Researcher: What does the starting design look like on its target, the UPF0215 protein ENG19_04375 from a Candidatus Bathyarchaeota archaeon?

Target: MIVGLGDWLNMMPNLFQDLPVVGVEDGSFQKGLTEKAILATVLFKGTWIKDVRIAKITVDGLDATEIFIKTLKGWKFKVVMLAGISFAGFNVINPFLVQEKFAKPVIVITRTKPDNKAVKNALQRHFEDWKLRWKVFEKTANFSQVSVLAGEPPLHFNVIGAGVKWASSIIRALSVCGRIPEPVRVARLIARGLS

Starting design: MKEIKIEFKTYIFNYKGREFKMRLKIEKDENGEILLIKVKLENNESKDPLYISILPIIIIQALLYENEELTSEEVMKEAKKRYKKLKEKQ

Modelled complex:
Amino acid sequence: MIVGLGDWLNMMPNLFQDLPVVGVEDGSFQKGLTEKAILATVLFKGTWIKDVRIAKITVDGLDATEIFIKTLKGWKFKVVMLAGISFAGFNVINPFLVQEKFAKPVIVITRTKPDNKAVKNALQRHFEDWKLRWKVFEKTANFSQVSVLAGEPPLHFNVIGAGVKWASSIIRALSVCGRIPEPVRVARLIARGLS
Amino acid sequence: MKEIKIEFKTYIFNYKGREFKMRLKIEKDENGEILLIKVKLENNESKDPLYISILPIIIIQALLYENEELTSEEVMKEAKKRYKKLKEKQ
């Protein structure tokens, strides 16, 4: 139960209550069989679901950044939350291009500390264009941490276009059901439910 | 320029005495492949934490049956079944 989190929100009124936040996750797929995977994007205002958009991206393709940017057209938001940068296998959403396009902070969250050596090896083994994909992982290799829930591992994250302390505060404020922020948690439920 | 076909669908649900209305705008290519689904939720501004937890299930179920005629009761039954499966994977 998050009684302490409820108190946090009351002690900091309006700071994040109506903050428009984008979250995004990909759906399940069968490697070698599935050509396109679900990309589920949600718009939150604080802890409310405002809008949902569902698109498809190519498994291991190069279209995720462009499709994600198009998916956001017409929404008003203050921050984007990504669940890692790799979607539908190694189709990369480039957080630097997203931040540049919208001039809004991008927070990249991972459940565990990424093993970038393993990522590089996998890319080199399977992709002729591995250097292109790897460059984004390399630029996001330095993670910050935030402890959201006592007794659970911290979340690792990068933030582009804003400060680490601010991003940590948002992650904590939006993590209502466990240690994962609602925009990312809900996007995952939708994406996996449609797969 | 490739032709994009647009379909609109509306689903109405009842949950705990509250009516939910979902409007879908479905964009398809010339071959009928779905390019984008936009979902608008009415009455989603409740601050009830239970609604925040259940809304993803309702959205998932509505999207799964976008080409079928189903009652609100049938959609909710399937949504609960799908949510249980998703929780079991956690």
């Amino acid at each position: 139960m998050i009684v302490g989190l409820g108190d946090w929100l009351n002690m900091m009124p309006n700071l994040f209550q109506d903050l428009p936040v984008v979250g995004v996750e990909d759906g399940s797929f069968q490697k070698g069989l599935t050509e396109k995977a679900i990309l589920a994007t949600v718009l939150f205002k604080g802890t409310w679901i405002k809008d949902v958009r569902i698109a498809k991206i190519t498994v291991d393709g190069l279209d995720a950044t462009e499709i994600f940017i198009k998916t956001l057209k017409g929404w008003k938001f203050k921050v984007v939350m990504l669940a890692g940068i790799s979607f539908a296998g190694f189709n990369v959403i480039n957080p630097f291009l997203v931040q540049e396009k919208f001039a809004k902070p991008v927070i990249v969250i991972t459940r565990t500390k990424p093993d970038n050596k393993a990522v590089k090896n996998a890319l080199q083994r399977h992709f002729e264009d591995w250097k292109l994909r790897w460059k984004v992982f390399e630029k996001t290799a330095n993670f910050s941490q935030v402890s959201v829930l006592a007794g659970e591992p911290p979340l690792h994250f990068n933030v582009i276009g804003a400060g680490v302390k601010w991003a940590s505060s948002i992650i904590r404020a939006l993590s209502v059901c466990g240690r994962i922020p609602e925009p990312v948690r809900v996007a995952r439920l939708i994406a996996r439910g449609l797969s | 320029m490739k032709e994009i076909k647009i379909e609109f669908k509306t689903y109405i649900f009842n949950y705990k005495g509250r009516e939910f209305k979902m409007r879908l705008k479905i964009e398809k290519d010339e071959n009928g492949e779905i390019l984008l689904i936009k979902v608008k939720l009415e009455n989603n501004e409740s601050k009830d934490p239970l609604y925040i937890s259940i809304l993803p299930i309702i959205i998932i179920q509505a999207l799964l049956y976008e080409n079928e005629e189903l009652t609100s009761e049938e959609v909710m039954k399937e949504a609960k079944k799908r949510y249980k499966k998703l929780k079991e994977k956690q």

Modeller: The structures and effects described here all come from prediction, with nothing measured. This 90-residue minibinder lays its third strand along a target strand, with backbone hydrogen bonds from I37 to target I54 and from V39 to target V52. Its first helix covers a mostly hydrophobic patch including target I49, V186, L189, I190 and L194.

Researcher: What does L41V do? That strand leucine only grazes target I49 and K50.

Modeller: The modelled interface improves greatly, and this mutant becomes the template. V41 forms a backbone hydrogen bond with target K50, while binder I59 gains contact with target I49. Valine favors strand geometry, which probably helps extend the pairing.

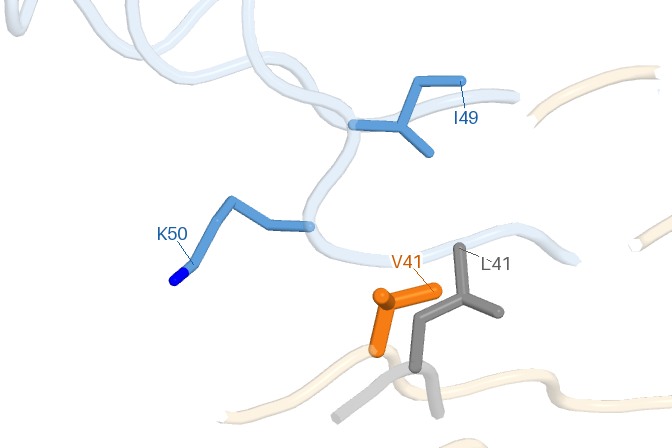
L41V beside target I49 and K50, with the old side chain gray, the new one orange and target residues blue. Dashes in these pictures mark polar contacts in a single prediction; only those that persist from model to model count as bonds in the text.

Researcher: What about V39E with Q90M? V39 pairs with and packs against target V52, and Q90, at the binder's tail, touches target M1 and I2.

Modeller: The modelled interface deteriorates sharply, so the template stays. No reliable pose emerges. A charge against hydrophobic target V52 is a plausible cause, though the two mutations cannot be separated.

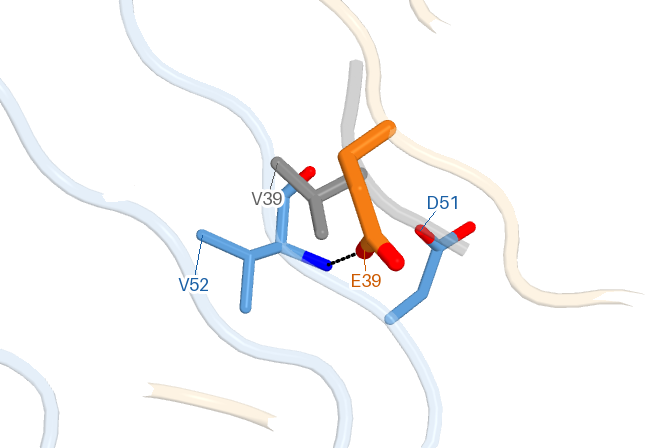
V39E with target D51 and V52.

Researcher: Take L36M with Y83M. L36 brushes target I54 and A55 from the strand, and Y83, in the second helix, rests on target I2.

Modeller: Together they make the modelled interface much worse. M36 reaches target A55 and T71, but M83 has no stable contact, the binder shifts, and V41 loses its backbone bond. The added packing may not make up for the shortened pairing.

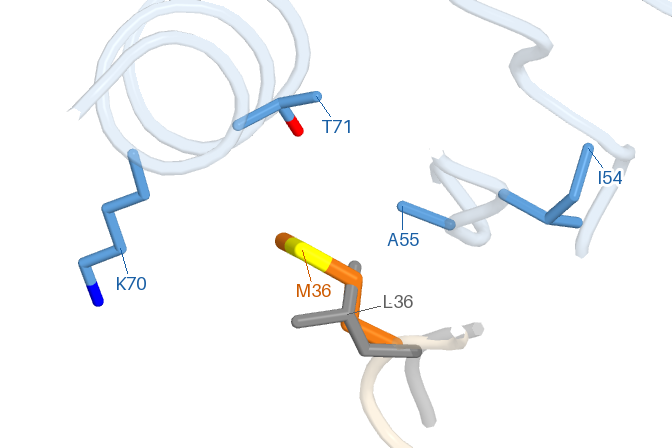
L36M with target I54, A55, K70 and T71.

Researcher: And L50Y with I57F? These first-helix residues lightly touch target L5 and I2, respectively.

Modeller: The modelled interface deteriorates, less drastically. Neither ring finds a lasting partner, and binder Y83 and L86 leave target I2. The extra bulk may disturb how the helices meet the target's N-terminal stretch.

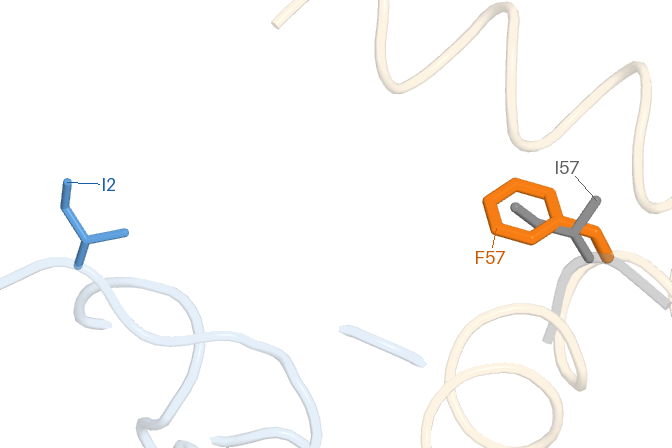
I57F with target I2.

Researcher: Suppose I60E comes with R82Y. I60 sits against target L189, I190 and G193, while R82 just reaches G193 from the second helix.

Modeller: There is a large deterioration in the modelled interface. The binder moves, and neither new residue holds a contact. Burying glutamate on that nonpolar patch would be costly, although R82Y may contribute.

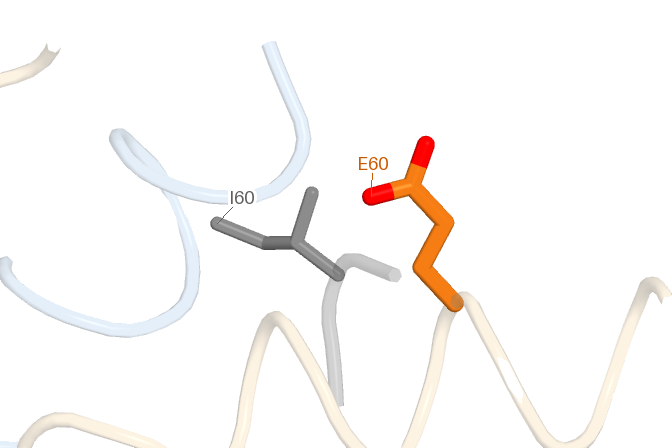
I60E, with the old binder overlaid on the new pose and no target residue near enough to draw.

Researcher: How does K38F with I59L fare? K38 lies against target R53 despite their like charges, and I59 packs on target I49.

Modeller: Here the modelled interface deteriorates severely. The binder has no dependable placement, so there are no contacts to show which mutation is responsible.

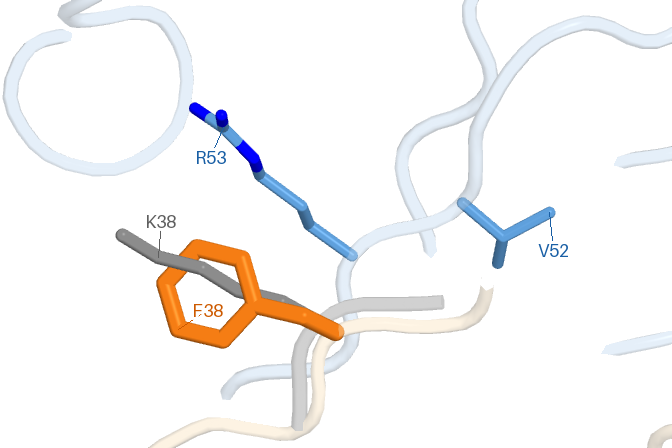
K38F with target V52 and R53.

Researcher: What happens with Q61K alone? This first-helix glutamine has no consistent target contact.

Modeller: The modelled interface gets far worse. K61 finds no partner either, but the binder shifts, losing V41's backbone bond and I60's contact with target L189. The contacts do not reveal why lysine causes this.

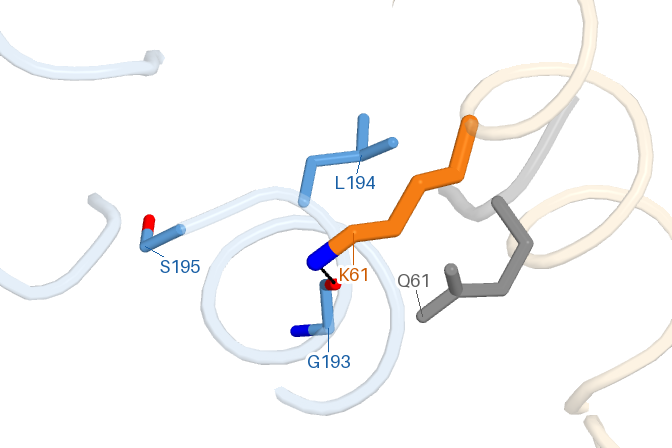
Q61K near target G193, L194 and S195, with the old binder overlaid on the new pose.

Researcher: Consider L36H with K87R. L36 skims target I54 and A55, and K87, in the second helix, leans on target I2.

Modeller: This pair brings a steep deterioration of the modelled interface. H36 hydrogen-bonds to target D51 and touches R53, while R87 has no steady partner. Binder V41 and N44 lose their hydrogen bonds, suggesting the strand has slid out of its pairing.

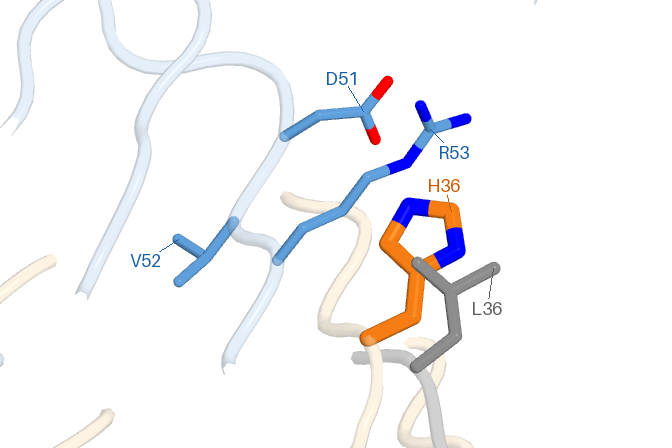
L36H with target D51, V52 and R53, the old binder overlaid on the new pose.

Researcher: And E45N, in the loop after the strand? E45 has no regular contact in the template.

Modeller: The modelled interface deteriorates heavily. N45 makes no steady contact either. A distant salt bridge from binder E33 to target K56 disappears, but the cause remains unclear.

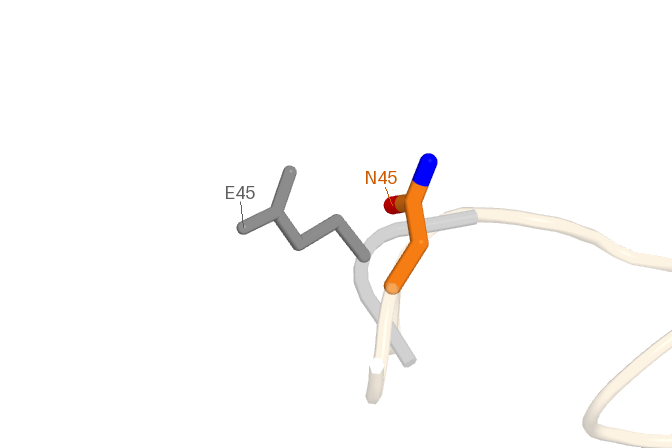
E45N, with no target residue near enough to draw.

Researcher: What of N44G next door? N44 hydrogen-bonds to the backbone of target I49.

Modeller: That leaves the modelled interface much poorer. G44 only grazes target W48, and binder I59 comes off target I49. Asparagine's hydrogen bond probably secures the end of the paired strand.

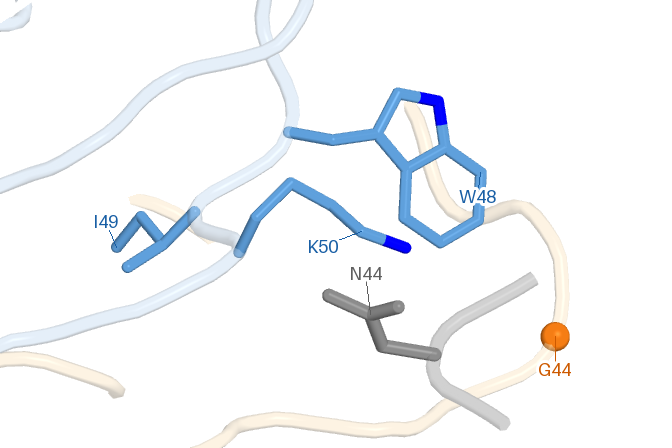
N44G with target W48, I49 and K50.

Researcher: What if N44I replaces that same hydrogen-bonding residue, while L36E changes the light contact with target I54 and A55?

Modeller: The modelled interface again deteriorates greatly. Binder I44 and S46 pack on target W48, and E36 hardly reaches target I54. Both replacements at 44 lose the hydrogen bond, which fits an anchoring role, though L36E may matter here too.

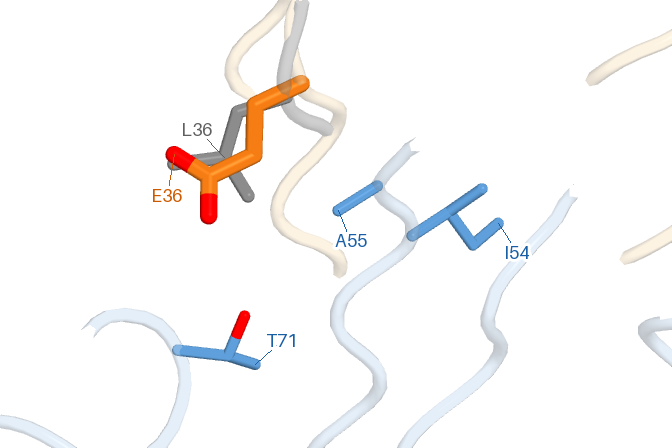
L36E with target I54, A55 and T71.

Researcher: How about L36F with I52M? L36 is at the edge of target I54 and A55, and first-helix I52 contacts target W8 and W48.

Modeller: A large deterioration of the modelled interface follows. F36 spreads over target R53, A55 and T71, but M52 keeps only W48, and the second helix loses target I2. Those losses may outweigh the gain. Position 36 has always changed with a partner, so its own effect is uncertain.

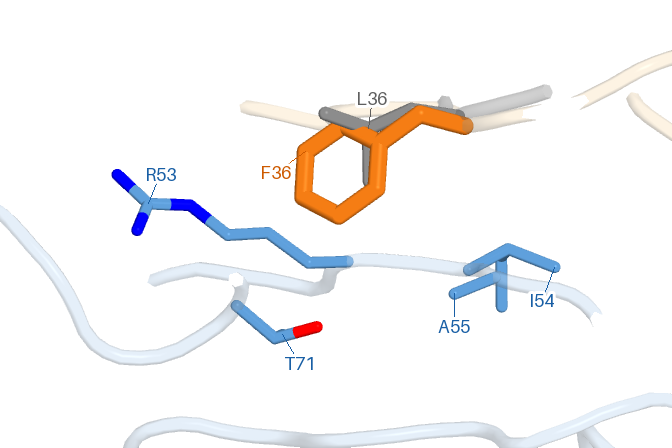
L36F with target R53, I54, A55 and T71.

Researcher: What does E33L do? This loop glutamate forms the salt bridge with target K56.

Modeller: The modelled interface is far weaker. L33 scarcely touches target K56, and V41's backbone bond goes too. The charge pair likely helps hold the strand in this pose.

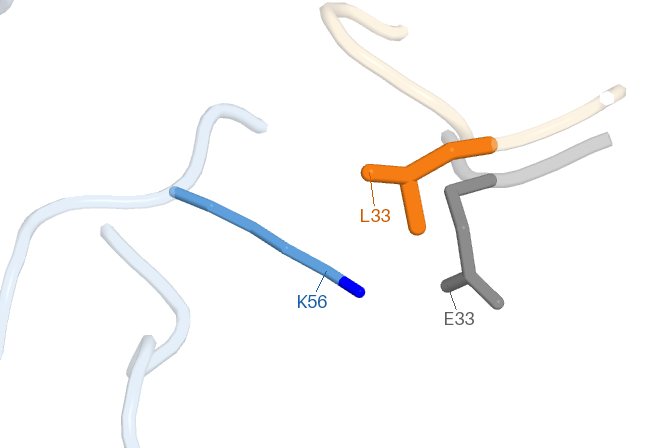
E33L with target K56.

Researcher: And K38Q, which removes the positive charge lying against target R53?

Modeller: The modelled interface deteriorates, plainly but less steeply. Q38 hydrogen-bonds to target R53, yet the binder shifts: V39 stops packing on target V52, and P56 and I59 leave target I49. That lost hydrophobic contact seems to cost more than the polar bond returns.

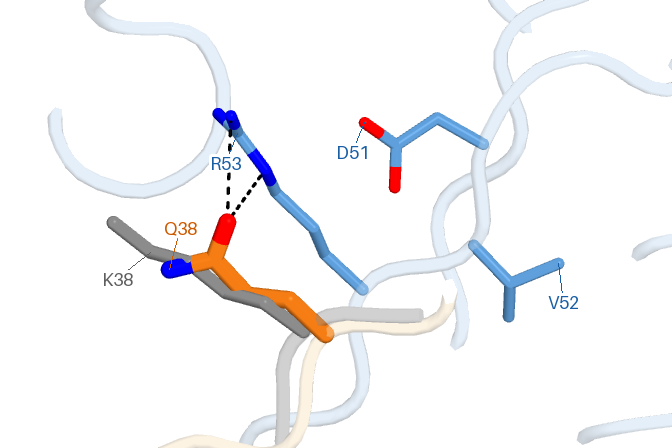
K38Q with target D51, V52 and R53.

Researcher: What about K40Y? In the template, this strand lysine makes only glancing contact with target K50 and D51.

Modeller: With tyrosine, the modelled interface deteriorates drastically. Y40 hardly meets target D51, the pose moves, and V41's backbone bond is lost. Lysine's charge may suit the nearby aspartate even without close contact.

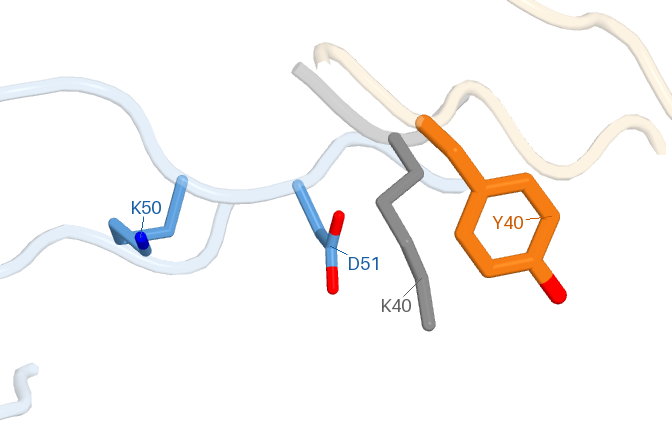
K40Y with target K50 and D51.

Researcher: Take P49I with P56L, both in the first helix. P49 touches target L5 and W8, and P56 touches target I49, V186 and L189.

Modeller: The modelled interface clearly improves, making this mutant the template. The binder resettles, with its I49 on target F44, I49 and V186, L56 on target V52, and S53 on target L189. E33's salt bridge and some strand packing are lost. Replacing prolines may regularize the helix while filling the hydrophobic surface, though neither mutation can be credited alone.

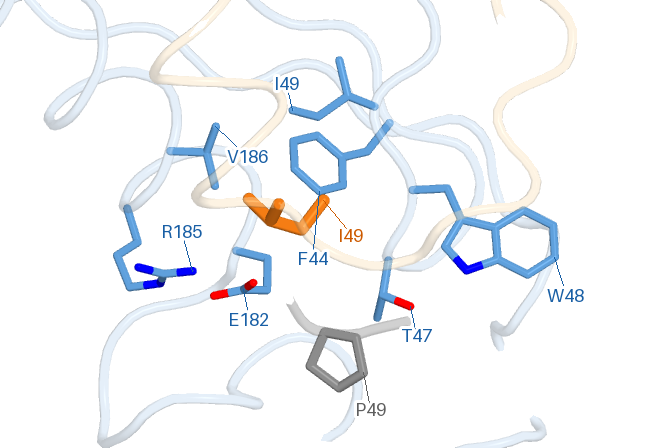
P49I with target F44, T47, W48, I49, E182, R185 and V186, the old binder overlaid on the new pose.

Researcher: Which design is best overall?

Modeller: The one carrying L41V, P49I and P56L. Its predicted interface is confident and far better than at the start.

Final design: MKEIKIEFKTYIFNYKGREFKMRLKIEKDENGEILLIKVKVENNESKDILYISILLIIIIQALLYENEELTSEEVMKEAKKRYKKLKEKQ

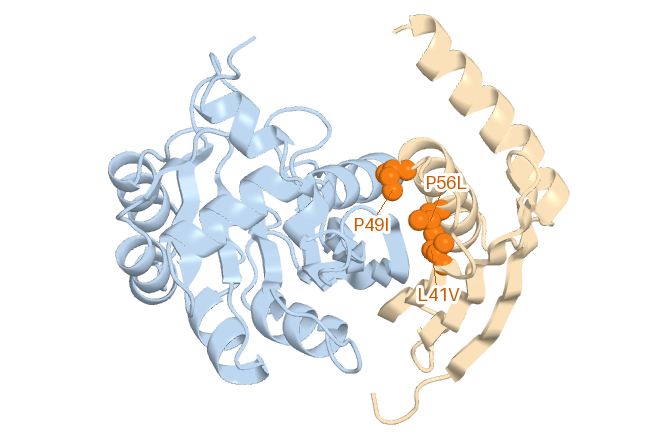
The final complex, with the target pale blue, the binder pale orange and side chains that differ from the start as orange spheres.

Researcher: So what does this target want from a binder?

Modeller: The predictions favor a paired strand beside a hydrophobic helix face. Binder I37, V39 and V41, all beta-branched, bond to the backbones of target I54, V52 and K50, and asparagine at 44 bonds to that of target I49. Lysine is preferred over the alternatives tried at 38 and 40.

On the helix, they favor aliphatic side chains at 49, 52, 56, 57 and 60, covering target F44, I49, V52, I54, V186, I190 and L194. At the rim, binder Q61 and Y65 hydrogen-bond to the backbones of target G193 and L194.

They disfavor losing the hydrogen bond at 44 or shifts that break the strand pairing, and, judging from paired mutations, probably acids at 39 or 60 and prolines in the contacting helix. Residues without steady contacts, such as E45 and Q61 in the earlier template, are not necessarily free to change.